Researcher: The target is large ribosomal subunit protein uL22 from Mycoplasmopsis pulmonis: MEVRALLKTVRVSSKKASLVANLFRHQSTANAISILKNTNKKSAPIFLKILNSAISNAVNNHGLDASKLYVSNVMVNEGPTLKRFQPHSQGRATRILKRTSHLSVMVSER

The starting nanobody, numbered sequentially along its chain, is: QVQLQESGGGLVQPGGSLRLSCAASGFTGKILSMSWVRQAPGEGREWVSSINVKGGYTYYDDSVKGRFTIARDNVKNTLYLLMDSLKSDDTAVYYCTTLYQDARTGPLTFVWGQGTQVTVSS

Predicted complex (target, then binder):
């Protein structure tokens, strides 16, 4: 049985988030938590919150064995690109693209 | 400060029994699960038994089913492992661990004790 947690439209590029996803995919939950806590990247604390949600749901709602849980998959999908205008010191607005990602963490029993 | 302290280990003959205890202190947040993990010299960690705090579900590794019993004192936050019909293969350091979320929305973490030695030999 696989338990998923999803967070849509996270303000992190899919390329950057994928690099962090690769660090903890397929790891035990204990190892994954340690990896994410010690990774100094913007998406690491975000993934940790998603991972915490998946683990809590697996244990509390599906009765899975916390000792056997591992990260069965991590998915990073491109989300919408947000368009912003930022005032410039010369009076012109500068268009800024804010890339987003949809982040999923799946946990399963080994 | 959260702490786990194991006790009850020792030297026992094959077929003997032991009761391990794990006293939990300083836990003000949410404990999701409490577990026993063992490690023999030169071996990796082996999860032995767990209890989910919500619902009280218990789990056992196949190697200990029918011989070991996990129990939790719901008042004292004390975890027990009752070990019967001990075998030489059960020789290891036994660790208590909890899956713990610090108060409110803190991160999940595994908190570990220092371990207690169980030696089964004739």
């Amino acid at each position: 049985m696989e338990v998923r947690a999803l967070l849509k439209t996270v303000r992190v590029s899919s390329k950057k988030a994928s690099l962090v996803a690769n660090l903890f995919r397929h790891q035990s939950t204990a190892n994954a938590i340690s990896i994410l806590k010690n990774t100094n990247k913007k998406s690491a604390p975000i993934f940790l919150k998603i991972l915490n949600s998946a683990i809590s749901n697996a244990v509390n709602n599906h009765g899975l064995d916390a000792s056997k849980l591992y990260v069965s998959n991590v998915m990073v999908n491109e989300g919408p690109t947000l368009k912003r205008f930022q005032p410039h010191s010369q009076g012109r607005a500068t268009r800024i693209l804010k890339r987003t990602s949809h982040l999923s963490v799946m946990v399963s029993e080994r | 400060q959260v702490q786990l302290q194991e006790s009850g280990g020792g030297l026992v003959q094959p077929g003997g029994s032991l009761r391990l205890s794990c006293a939990a202190s300083g836990f003000t947040g949410k404990i999701l699960s409490m577990s026993w993990v063992r490690q023999a010299p030169g071996e990796g960690r082996e999860w032995v038994s767990s209890i989910n705090v919500k619902g009280g579900y218990t789990y056992y590794d196949d190697s200990v089913k029918g011989r070991f019993t996990i129990a939790r004192d719901n008042v004292k936050n004390t975890l027990y492992l009752l070990m019967d019909s001990l075998k030489s293969d059960d020789t290891a350091v036994y660790y208590c661990t909890t899956l713990y979320q610090d108060a409110r929305t803190g991160p999940l973490t595994f908190v570990w004790g220092q371990g207690t030695q169980v030696t089964v030999s004739s």

Modeller: All structures and effects described here come from computer predictions of the interface, not from measurements.

Researcher: The first mutant changes the binder's K to E at position 30, Y to R at 57, Q to R at 101 and F to W at 110. What happens?

Modeller: Predicted affinity is higher, and this becomes the working design. E30 in CDR1 hydrogen-bonds to target N60, which lysine only grazed. In CDR3, R101 hydrogen-bonds to target S56, whereas glutamine had no steady partner, and W110 keeps target A30 while trading I33 for A66. Position 57 stays peripheral. The new hydrogen bonds plausibly help, but no single change can take the credit.

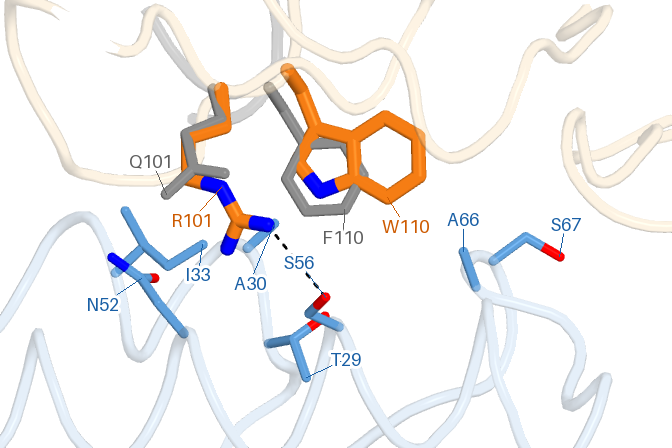
F to W at 110 and Q to R at 101, with old side chains gray, new ones orange and target residues, including A30, S56 and A66, blue. Each close-up shows one of several predicted models, with close polar atoms joined by dashes; the description keeps to bonds found in a majority of the models.

Researcher: What about E to D at position 30, P to I at 107, L to Y at 108 and W to F at 110?

Modeller: Predicted binding is much weaker, and no reliable bound arrangement emerges. The changes touch E30's bond to target N60, L108's fit against target N52 and I55, and W110's packing, so the cause is unclear.

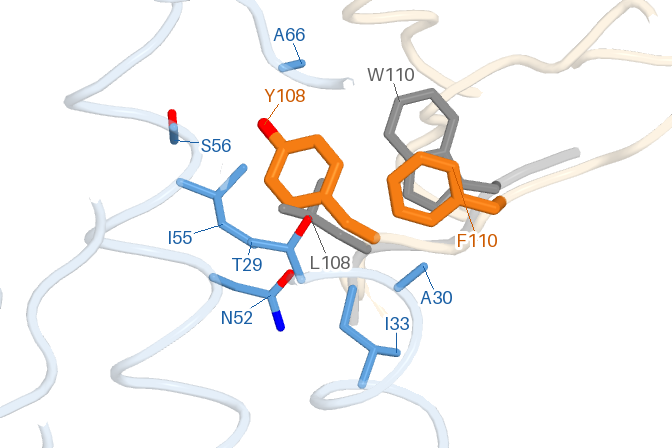
L to Y at 108 and W to F at 110, near target A30, N52, I55 and A66.

Researcher: And S to Y at position 33 with L to W at 99?

Modeller: The predicted effect is strongly negative, with no dependable placement of the binder. Both original residues lightly touch target A66, and L99 also brushes target I55. There may be too little room for two large rings.

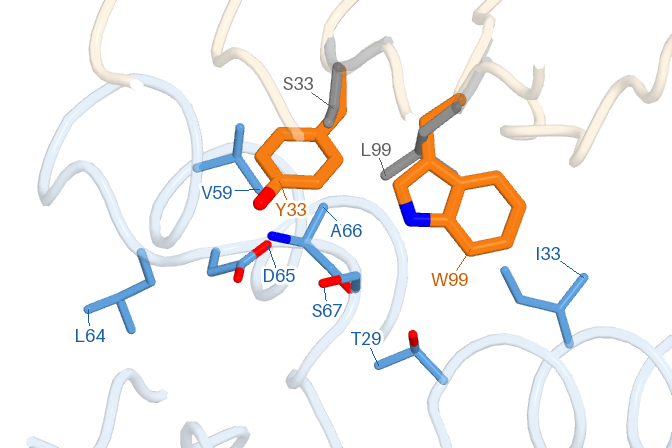
S to Y at 33 and L to W at 99, overlaid on the earlier pose near target I33, V59 and A66.

Researcher: How does R to A at position 57 fare?

Modeller: It is expected to enhance affinity, so A57 joins the working design. The CDR2 arginine only skimmed target H62 and G63, and alanine makes no steady contact. Nearby, binder N52 gains contact with target V59 and a hydrogen bond to the G63 backbone, while binder Y59 settles against target L64. Removing a long, flexible side chain may let the loop sit closer.

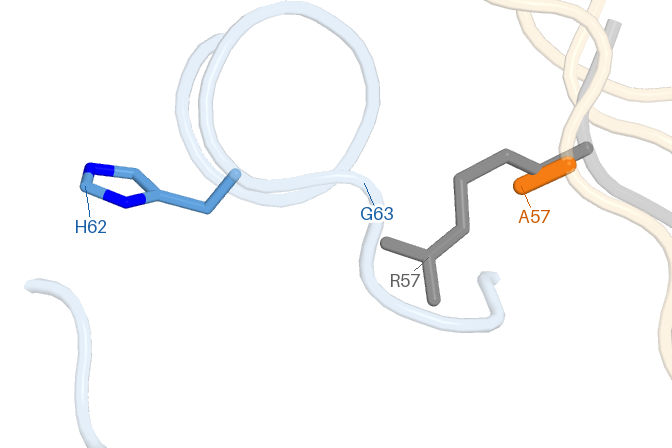
R to A at 57, beside target H62 and G63.

Researcher: What does L to T at position 99 do?

Modeller: It is predicted to diminish binding sharply, leaving no well-defined complex. Leucine's slight contacts with target I55 and A66 don't explain so large a loss. It may instead support the shape of CDR3.

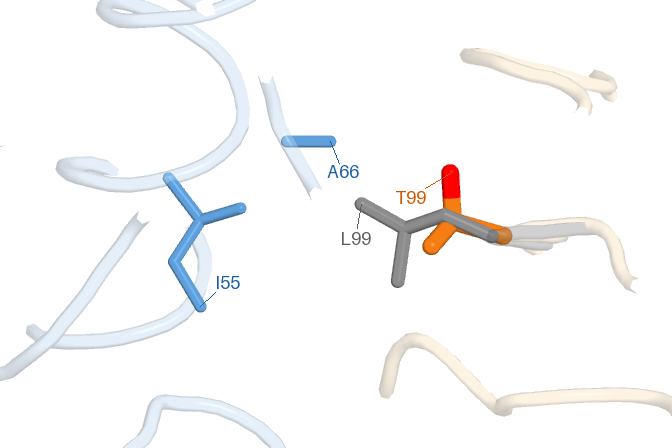
L to T at 99, overlaid on the earlier pose beside target I55 and A66.

Researcher: And L to M at the same position?

Modeller: Predicted affinity is far lower. Yet methionine rests more fully against target I55 and A66, and binder W47 gains contacts with target S67 and K68. The contacts don't account for this result: more of them need not mean a better design.

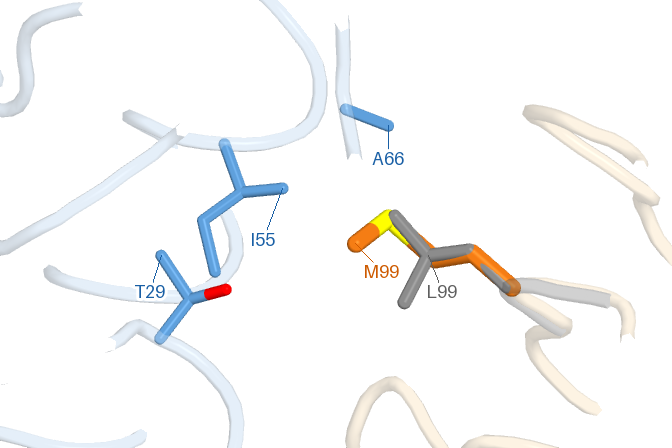
L to M at 99, with target T29, I55 and A66.

Researcher: What about S to F at position 33?

Modeller: This is expected to reduce affinity greatly, and the binder's placement becomes uncertain. Serine sits just within reach of target A66, so a bulky ring probably crowds the interface or the binder's own loops.

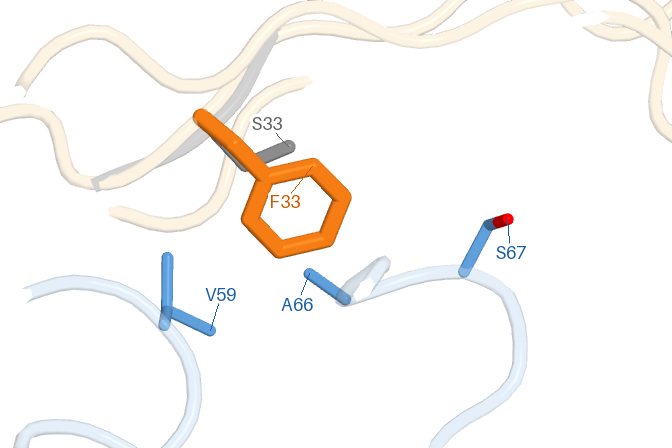
S to F at 33, superimposed on the earlier pose near target V59, A66 and S67.

Researcher: Suppose the changes are L to H at position 32, K to T at 54, A to S at 57 and L to W at 108.

Modeller: The predicted effect is very negative, with no convincing complex. In the working design, L32 lies against target S56 and V59, K54 against target N60, and L108 against target N52 and I55. Disturbing any of these could be responsible.

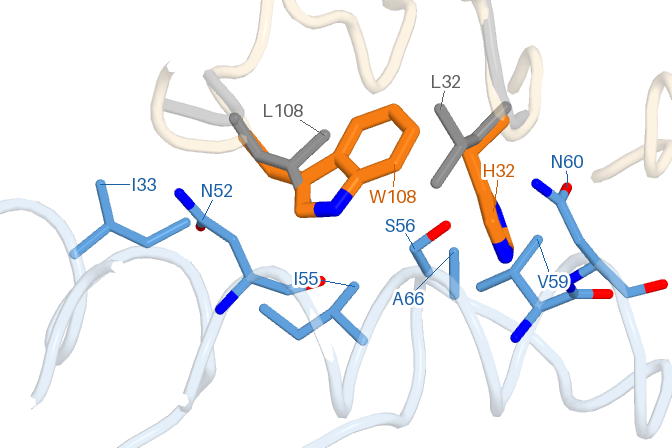
L to H at 32 and L to W at 108, overlaid on the earlier pose near target N52, I55, S56 and V59.

Researcher: How about L to Y at position 32, K to Y at 54, L to E at 99 and P to S at 107?

Modeller: Binding is predicted to be far weaker, and there is no trustworthy arrangement to inspect. A charge near nonpolar target I55 and A66 could be costly, but the residues meeting target S56, V59, N60 and K37 change too.

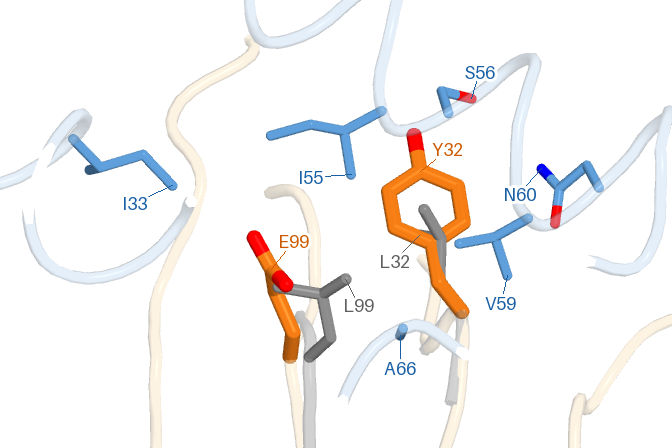
L to Y at 32 and L to E at 99, laid over the earlier pose near target I55, S56, V59 and A66.

Researcher: And L to Y at position 32 with P to L at 107?

Modeller: Predicted affinity is much lower. Y32 hydrogen-bonds to target S56 but trades V59 for N60, while position 107 shifts from target K37 to L48. Binder E30 loses its bond to target N60, and CDR2 loses packing against target V59 and L64. The larger tyrosine may be displacing its neighbours.

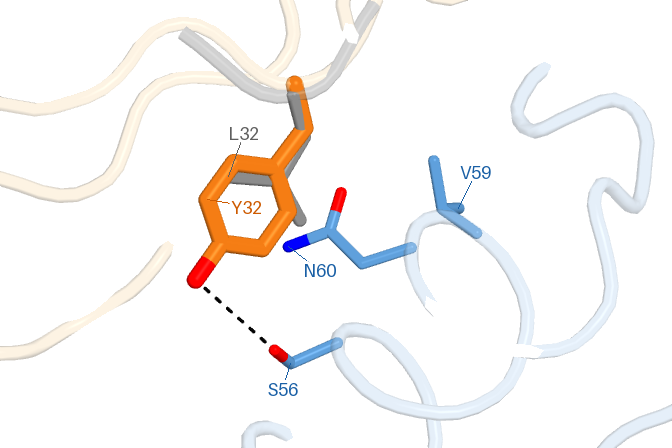
L to Y at 32, with target S56, V59 and N60.

Researcher: What follows from E to N at position 30 and K to H at 54?

Modeller: The pair is predicted to diminish binding greatly. H54 still leans on target N60, as lysine did, but N30 loses glutamate's hydrogen bond to it, perhaps because asparagine is shorter. Binder N52 also loses its bond to the target G63 backbone.

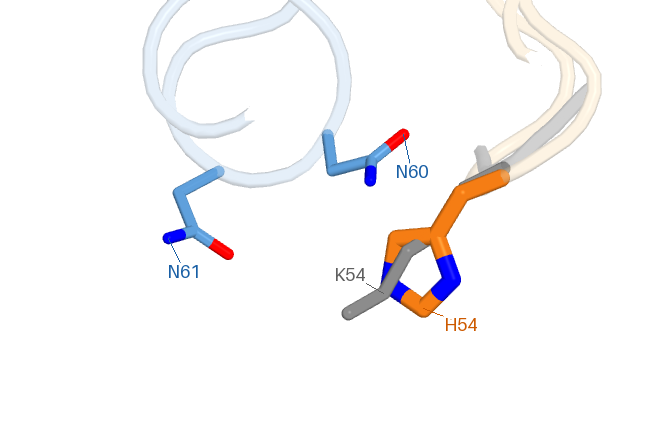
K to H at 54, beside target N60 and N61.

Researcher: What about the binder's N to L at position 52 and Y to V at 59?

Modeller: The predicted effect is strongly negative, and no settled binding position emerges. Between them, the original residues hydrogen-bond to the target backbone at G63 and L64. Leucine and valine side chains cannot make such bonds, which probably explains the loss.

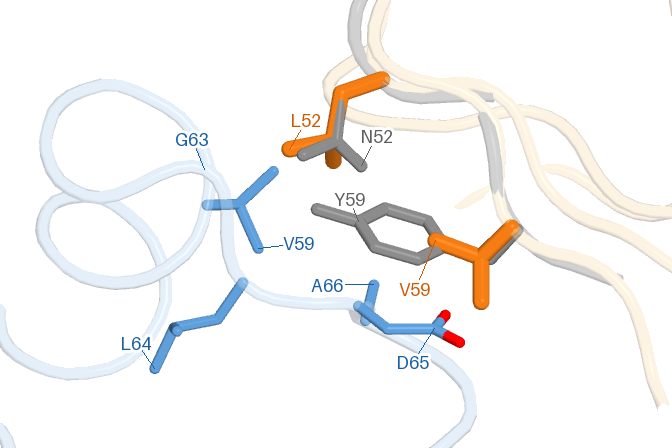
N to L at 52 and Y to V at 59, overlaid on the earlier pose near target V59, G63, L64 and D65.

Researcher: And L to F at position 32 with T to M at 109?

Modeller: Predicted binding is weaker. Like tyrosine, F32 meets target S56 and N60 but gives up V59, which binder N52 also stops covering. M109 loses threonine's faint touch on target K37. The lost nonpolar contact may matter, though neither change is isolated.

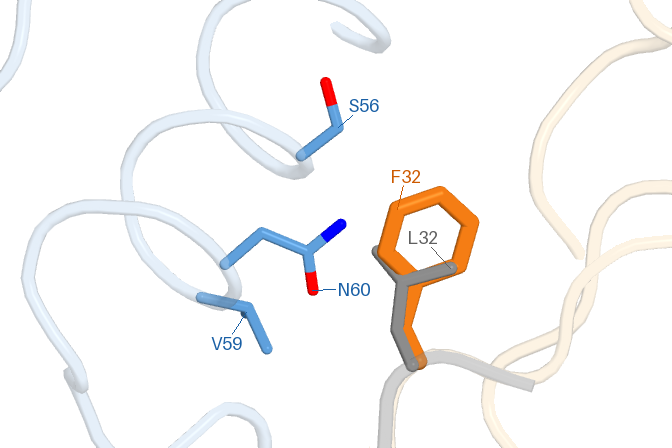
L to F at 32, with target S56, V59 and N60.

Researcher: How do L to R at position 32 and A to S at 103 fare?

Modeller: They are expected to reduce affinity severely, with no reliable complex. Binder A103 has no steady target contact, so suspicion falls on putting a long, charged arginine where leucine meets target V59.

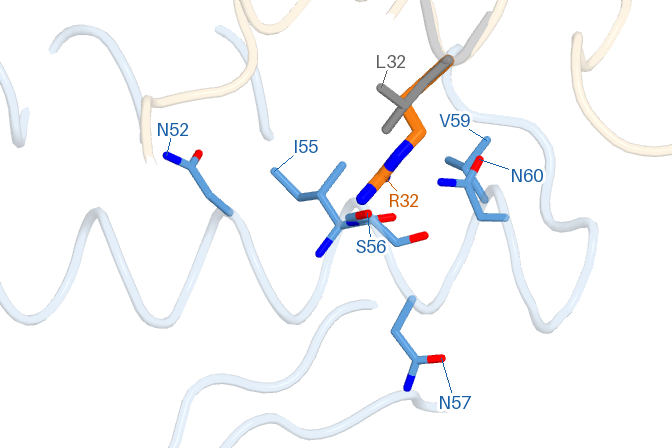
L to R at 32, superimposed on the earlier pose near target S56, V59 and N60.

Researcher: Consider R to Q at position 101, P to F at 107, L to Y at 108 and T to E at 109.

Modeller: Predicted affinity is far lower. Locally there are gains: F107 reaches target L48 and K49, Y108 hydrogen-bonds to target S56, and E109 forms a salt bridge with target K37. However, Q101 has no steady partner, and binder E30, L32 and N52 lose their contacts with target N60, S56 and G63, respectively. The remodelled CDR3 may fit at the other loops' expense.

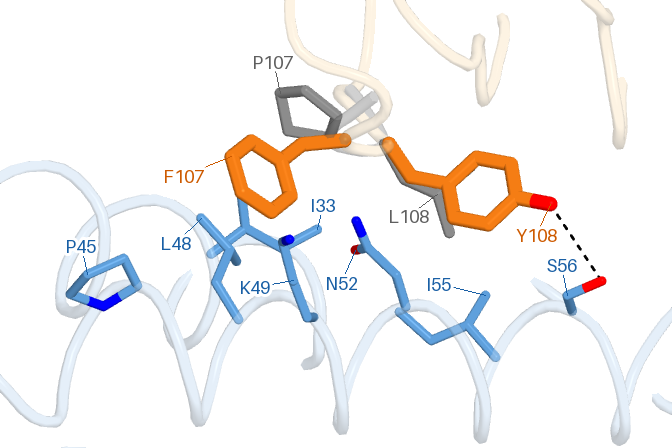
P to F at 107 and L to Y at 108, with target L48, K49, N52, I55 and S56.

Researcher: What does L to T at position 32 do alone?

Modeller: It is predicted to diminish binding steeply, leaving the binder without a clear placement. Threonine is shorter and more polar, and probably cannot cover target S56 and V59 as leucine does.

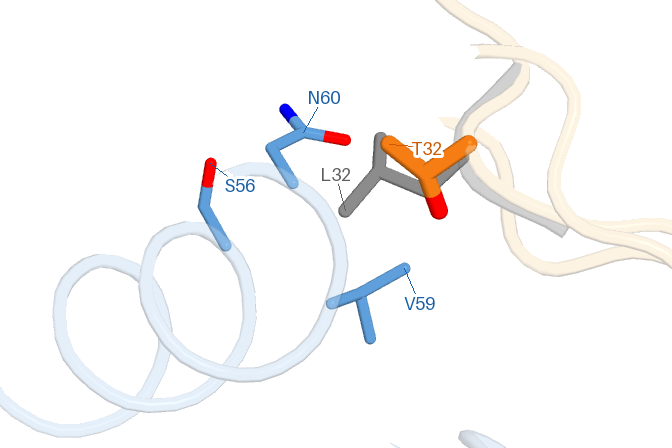
L to T at 32, overlaid on the earlier pose beside target S56, V59 and N60.

Researcher: And L to W at position 99 alone?

Modeller: Predicted binding is much weaker, with no dependable complex even though binder S33 is intact. Since threonine and methionine also fare badly, the space beside target I55 and A66 seems to suit leucine's particular shape.

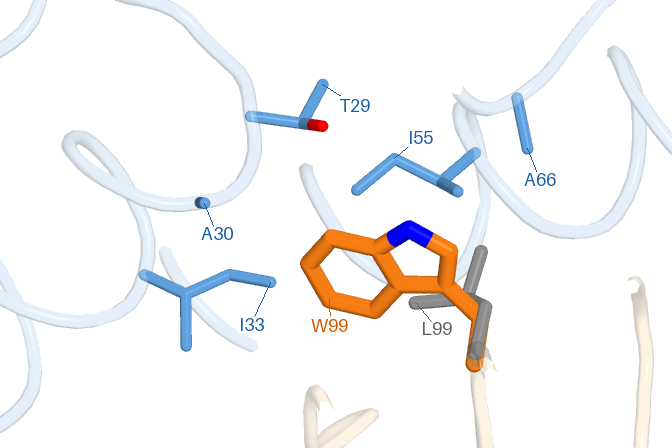
L to W at 99, laid over the earlier pose near target I33, I55 and A66.

Researcher: What about P to L at position 107 with T to D at 109?

Modeller: The pair is predicted to boost binding, and both enter the working design. Proline rested against target K37, whereas L107 meets the nonpolar target L48. D109 turns threonine's glancing contact with K37 into a salt bridge, although binder N52 loses its packing against target V59. Each new residue seems to find a chemically suitable partner, but their contributions can't be separated.

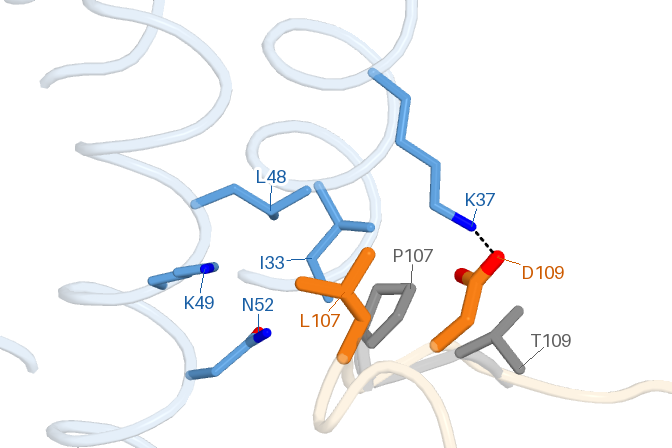
P to L at 107 and T to D at 109, with target residues including K37 and L48.

Researcher: Which design ranks best overall?

Modeller: That one, with predicted affinity far higher than the start's. It carries E30, A57, R101, L107, D109 and W110, and reads: QVQLQESGGGLVQPGGSLRLSCAASGFTGEILSMSWVRQAPGEGREWVSSINVKGGATYYDDSVKGRFTIARDNVKNTLYLLMDSLKSDDTAVYYCTTLYRDARTGLLDWVWGQGTQVTVSS

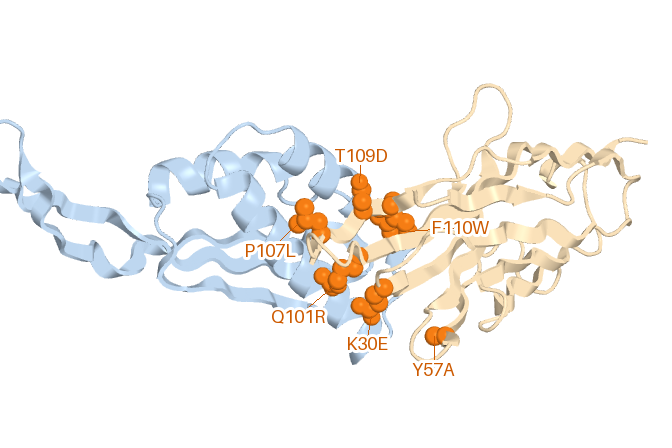
The whole final complex, with the target pale blue, the binder pale orange and side chains that differ from the start as orange spheres.

Researcher: So what does this target want from a binder?

Modeller: Along its helices, the predictions favor well-fitted nonpolar side chains: binder L32 against target S56 and V59, L107 against L48, L108 against N52 and I55, and W110 against A30 and A66. Around these they favor polar partners, with binder E30 bonding to target N60, R101 to S56 and D109 to K37. Most of these preferences rest on combined changes.

At the target's G63 to D65 loop, they favor side chains that can hydrogen-bond to backbone, as binder N52 and Y59 do, with a small residue at 57. Binder K54 and framework W47 add packing against target N60 and S67, respectively.

They disfavor a bulky ring at binder position 33, aromatic or polar replacements for L32, and every replacement tried for L99, despite its slight contact. New contacts in one loop also appear to be a poor trade when the other loops lose theirs.